# Side-chain swaps in a minibinder against a CHAD domain-containing protein

The target is a CHAD domain-containing protein from Cyanophyceae.

Target sequence: MASPHDDHPFSNGAFAVGLIGRFTHKLASLQGPVLADNDPEPLHQMRVALRRLRTCLHQFAPALQLPKAVADPRLAKTVRRLGMARDLDVLRDRLEKDLMPELPEAEQRALKPVFKQLRRERALAYEQVVTTLQSSGYLKLLSQLQGWLRHPEFTRLGELPLLAWTLEWQAPMIAGLFQHPGWFILKQEGDMERVHDLRKRLKTARYGLENLGAVTGSRCRQWVAELRELQELLGELNDLHVLERAIDDQLPAGLARSLPVLEALLRRRALGCWDQWRQRADGLILPERRRSLSMALWLERRSDSHPEVPPLALALPSS

Starting binder: MKPDFDEMDRNEKVDEFLKNPDYAEEFLKEVAEAVPLADGEVAKAYIEFAKDVLKEYEKRKKQ

None of these binders has been made or tested, so every structure and binding effect here is a prediction.

## Val53→Thr

What happens when Val53, in the binder's third helix, becomes threonine? Computed binding stays about the same, and valine is kept. Neither side chain makes lasting contact with the target, which probably explains the indifference.

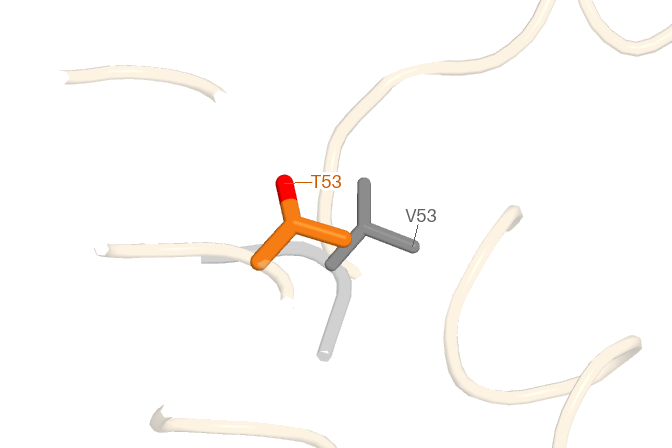
Val53→Thr, with the old side chain gray and the new one orange; target residues, blue in other close-ups, are too distant to appear. Each close-up shows one of several predicted models, with close polar atoms joined by dashes; the text goes by what most predictions agree on, which may be fewer bonds.

## Leu37→Val

Can a shorter side chain stand in for Leu37 in the binder's second helix? The valine variant is a poorer predicted binder. Leucine rests against target Gln144 and Gly147, while its backbone hydrogen-bonds to target Arg150. Valine may lack the reach, but this variant cannot be placed reliably on the target, so its contacts are unknown.

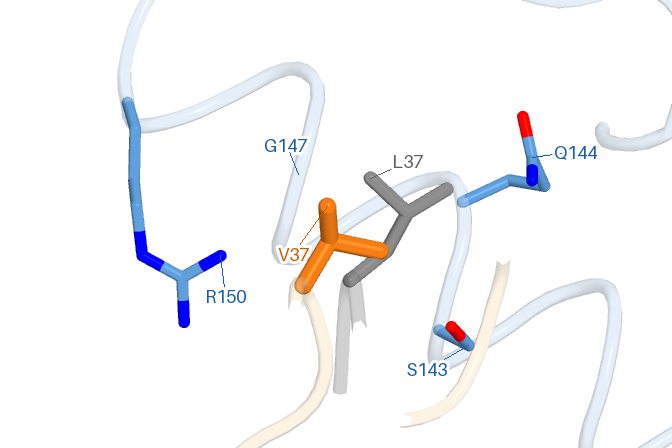
Leu37→Val beside target Ser143, Gln144, Gly147 and Arg150.

## Ala38→Ile

What does isoleucine do in place of Ala38, in the binder loop that follows? It is predicted to destabilize the complex severely. Alanine sits against target Ser143, where a branched side chain may not fit. That is only an inference, since the variant's modelled position is uncertain.

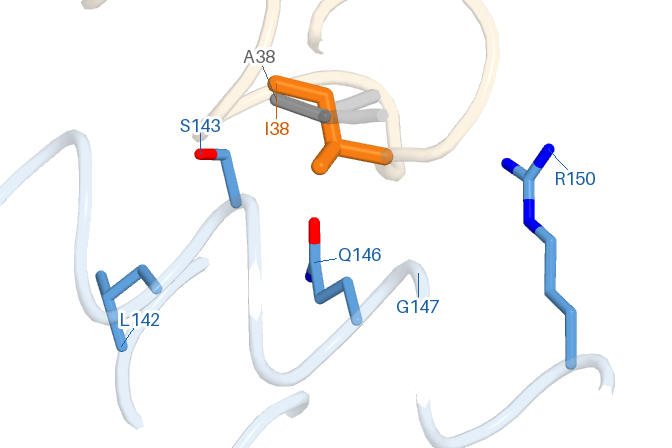
Ala38→Ile with target Leu142, Ser143, Gln146, Gly147 and Arg150.

## Phe49→Leu

How does the binder fare with leucine replacing Phe49 in its third helix? Computed binding goes up, making this the best design so far. Phenylalanine lies against target Gln134 and Ser136, whereas leucine keeps Ser136 and reaches Leu139. Pairing two leucines plausibly makes a better hydrophobic match, even though binder Glu30 and Val42 lose their packing against target Lys140 and Ala28, respectively.

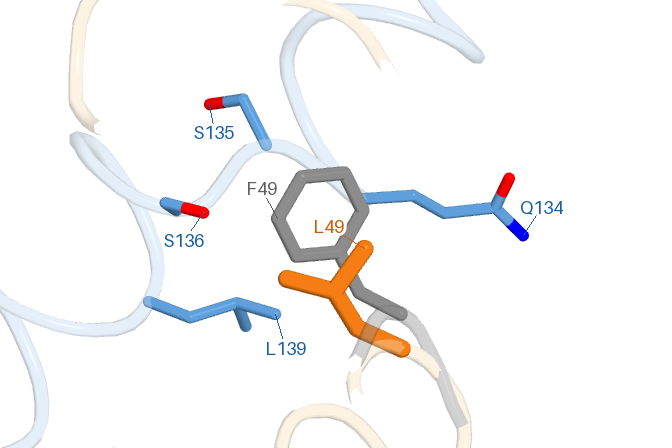
Phe49→Leu near target Gln134, Ser135, Ser136 and Leu139.

## Ala38→Leu

With Leu49 in place, does leucine suit binder position 38? The variant scores far below the best design so far. Leucine adds target Leu142 to alanine's contact with Ser143, but its neighbors rearrange. Among other shifts, binder Leu37 loses target Gln144 and trades its backbone hydrogen bond to Arg150 for simple contact. Both larger residues tried here seem to crowd a closely fitted loop.

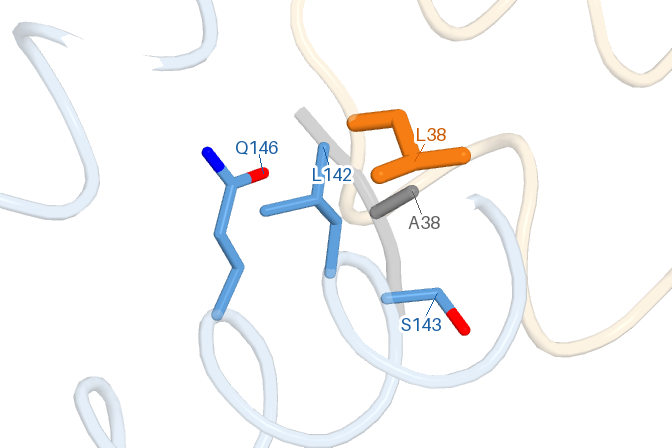
Ala38→Leu with target Leu142, Ser143 and Gln146.

## Leu37→Gln

Is polar glutamine a match for the surface under binder Leu37? The swap lowers computed binding. The backbone hydrogen bond to target Arg150 survives, but the packing against Gln144 and Gly147 disappears, along with a backbone hydrogen bond to Gly147. Leucine's nonpolar tip probably covers the flat patch around that glycine better.

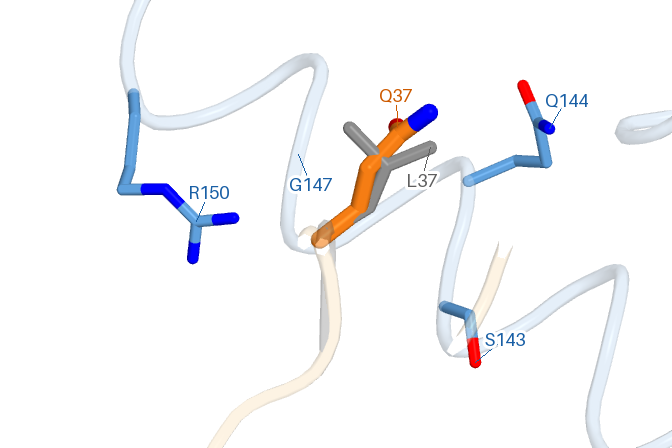
Leu37→Gln beside target Ser143, Gln144, Gly147 and Arg150.

## Val42→Ala

What follows from trimming Val42, in the binder's third helix, to alanine? The result is a much poorer predicted binder. Valine touches both Leu142 and Gln146 of the target, while alanine reaches only Leu142. Removing two methyl groups likely leaves a gap in the interface.

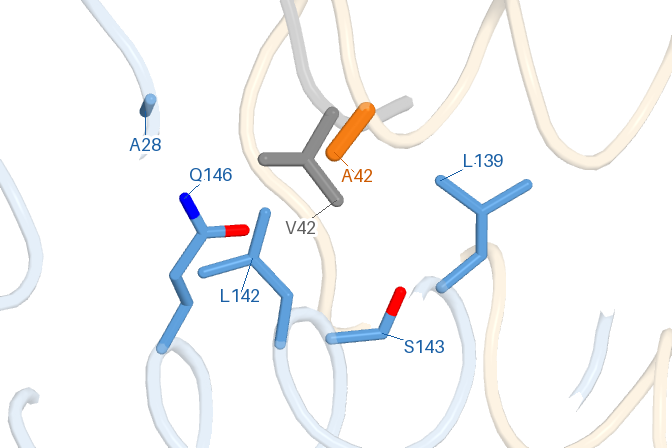
Val42→Ala among target Ala28, Leu139, Leu142, Ser143 and Gln146.

## Val42→Met

And if binder Val42 grows into methionine? Computed binding goes down, though less than with alanine. Methionine keeps target Leu142 and Gln146 and adds Ala28 and Gln31, so the contacts alone do not explain the loss. Holding a long, flexible chain still may cost more than the extra contact returns.

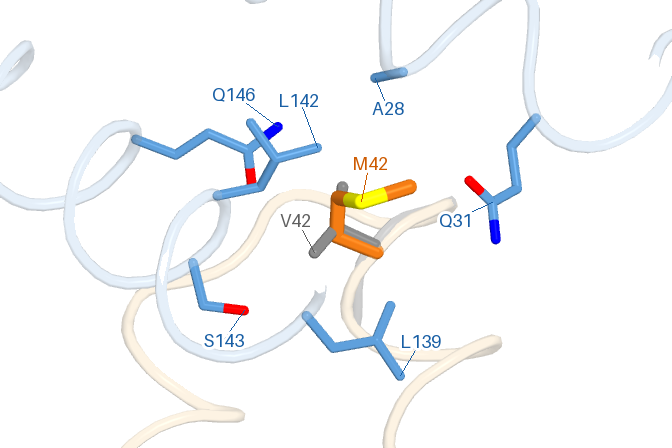
Val42→Met among target Ala28, Gln31, Leu139, Leu142, Ser143 and Gln146.

## Leu37→Lys

Can lysine, with its long hydrocarbon stem, take over from binder Leu37? This variant scores below the best design so far. Lysine preserves leucine's contacts and adds a hydrogen bond to target Gln144, so no missing contact accounts for the result. One possible cost is a positive charge near target Arg150.

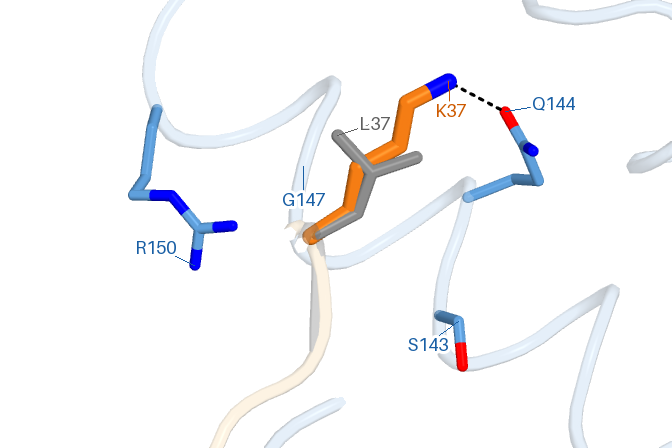
Leu37→Lys beside target Ser143, Gln144, Gly147 and Arg150.

## Phe27→Leu

What comes of putting leucine at Phe27, in the binder's second helix? Computed binding falls steeply. Phenylalanine only grazes target Ser136, and leucine has no persistent partner on the target, while binder Asp6 and Val42 gain contact with target Ser136 and Ser143, respectively. Those changes hardly explain such a loss. The ring may instead support the binder's own fold.

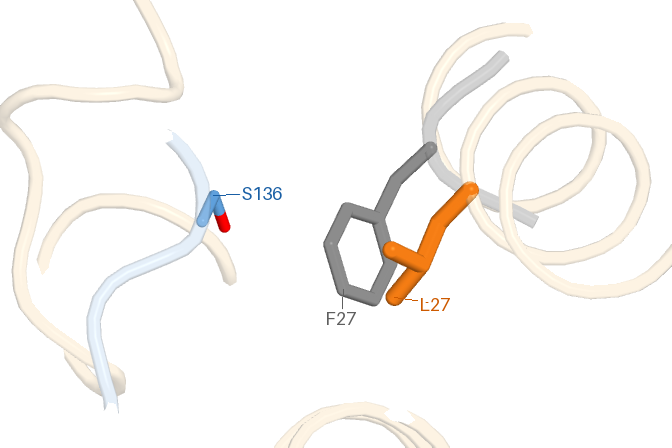
Phe27→Leu near target Ser136.

## Tyr46→Leu

How does leucine compare with Tyr46 in the binder's third helix? The swap is predicted to stabilize the complex, and it joins Leu49 in the best design so far. Tyrosine contacts target Leu139 and Lys140, and leucine keeps only Leu139. Meanwhile, target Ser143 gains contact with binder Leu37 and Val42, plus a hydrogen bond to the backbone of binder Ala34. The smaller side chain may let the binder settle closer.

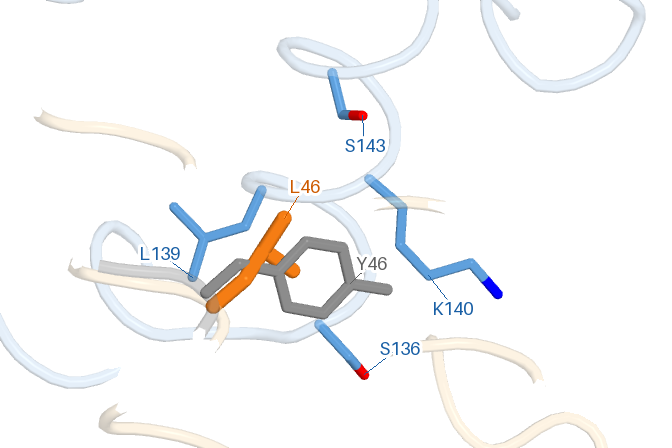
Tyr46→Leu with target Ser136, Leu139, Lys140 and Ser143.

## Glu7→Tyr

What if Glu7, in the loop near the binder's N-terminus, becomes tyrosine? The variant is a poorer predicted binder. Glutamate forms salt bridges with target Arg74 and Lys77. Tyrosine instead lies against target Lys77, Arg81, Ser135 and Gly137 and hydrogen-bonds to Thr78, while binder Asp6 and Leu37 lose some packing. On this basic patch, complementary charge appears to matter more than broad contact.

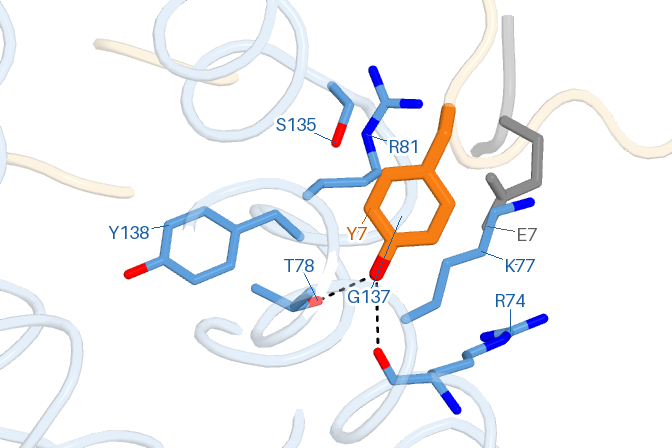
Glu7→Tyr, with the old binder overlaid on the new pose, near target Arg74, Lys77, Thr78, Arg81, Ser135 and Gly137.

## Pro36→Lys

Does exchanging Pro36 for lysine in the binder's second helix make a difference? The variant scores above the best design so far, and Lys36 is carried forward. Proline just brushes target Arg150 and lysine holds no regular contact, so the interface offers no clear explanation. Lysine may favor the helix by restoring the backbone amide hydrogen that proline lacks.

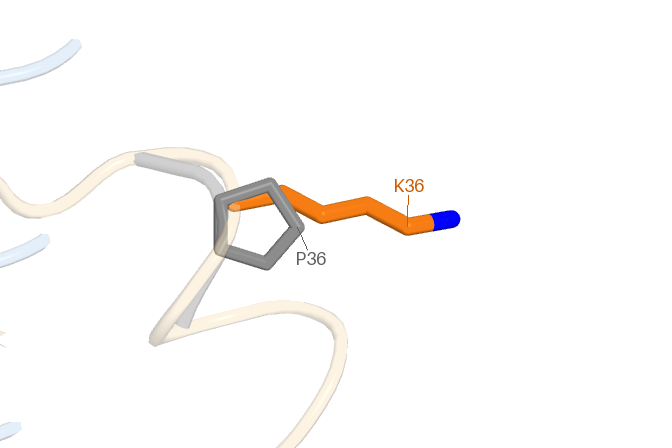
Pro36→Lys, with no target residue near enough to show.

## Asp39→Pro

What does proline do in place of the binder's loop residue Asp39? It is predicted to destabilize the complex greatly. Aspartate hydrogen-bonds to target Gln146 through both backbone and side chain, and forms a salt bridge with Arg150. Proline merely skims Arg150, and binder Val42 loses target Gln146 too. Having neither a charge nor an amide hydrogen, proline presumably cannot sustain this network.

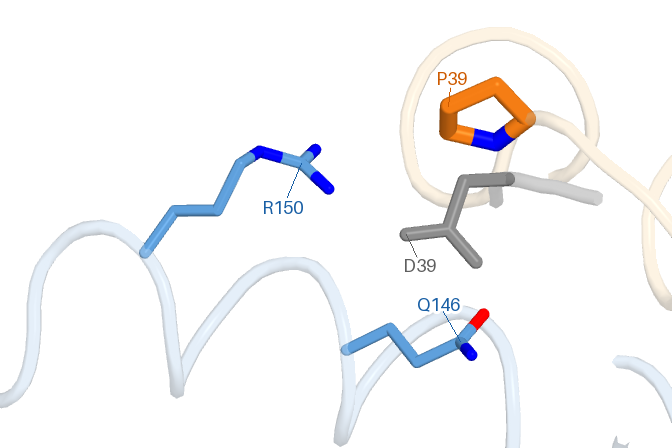
Asp39→Pro beside target Gln146 and Arg150.

## Asp52→Asn

What is the effect of turning Asp52, in the binder's third helix, into neutral asparagine? Computed binding is essentially unchanged, and aspartate stays. Neither residue engages the target consistently, so this charge seems to matter little.

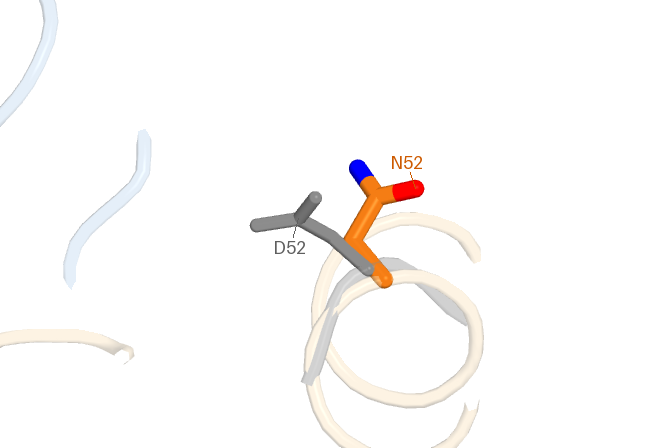
Asp52→Asn, with no target residue within drawing range.

## Pro36→Lys + Tyr46→Leu + Phe49→Leu

The best design overall carries these three swaps. It is a far better predicted binder than the starting design, and its interface is modelled with confidence.

Final binder: MKPDFDEMDRNEKVDEFLKNPDYAEEFLKEVAEAVKLADGEVAKALIELAKDVLKEYEKRKKQ

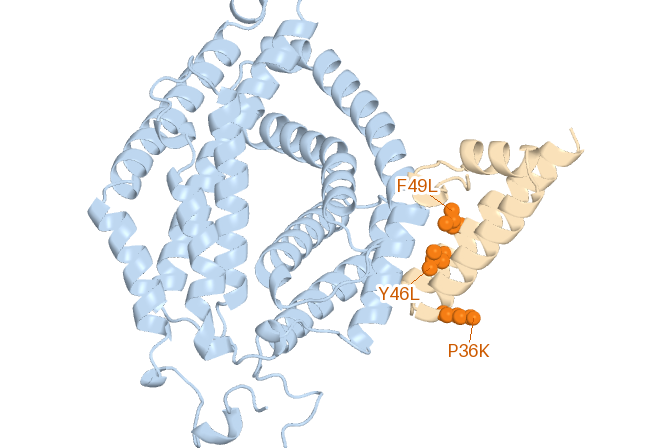
The final complex, with the target pale blue, the binder pale orange and the side chains from Pro36→Lys + Tyr46→Leu + Phe49→Leu as orange spheres.

So what does this target want from a binder? The predictions favor closely fitted nonpolar side chains along the target helix running from Ser136 to Arg150. Binder Leu37 covers target Gln144 and Gly147, a small Ala38 meets target Ser143, and a compact Val42 sits among target Leu142, Ser143 and Gln146. Binder Ala45 and Leu46 meet target Leu139, while Leu49 ends up against target Ser136. At both 46 and 49, leucine is preferred to the original aromatic ring.

On either side, the predictions favor acidic residues facing the target's positive charges: binder Asp39 at target Arg150 and its neighbor Gln146, and binder Glu7 at target Arg74 and Lys77. Binder Asp6 and Glu30 also pair with target Lys140, though no swap tests them. Binder Phe27 and Lys36 are favored despite little target contact, possibly for the sake of the fold.

The predictions argue against bulk at binder position 38, shorter or polar replacements at 37, alanine or methionine at 42, proline at 36 or 39, leucine at 27 and tyrosine at 7. Several of those swaps add contacts and still lower computed binding, which suggests that fit and charge count for more here than touching more of the target.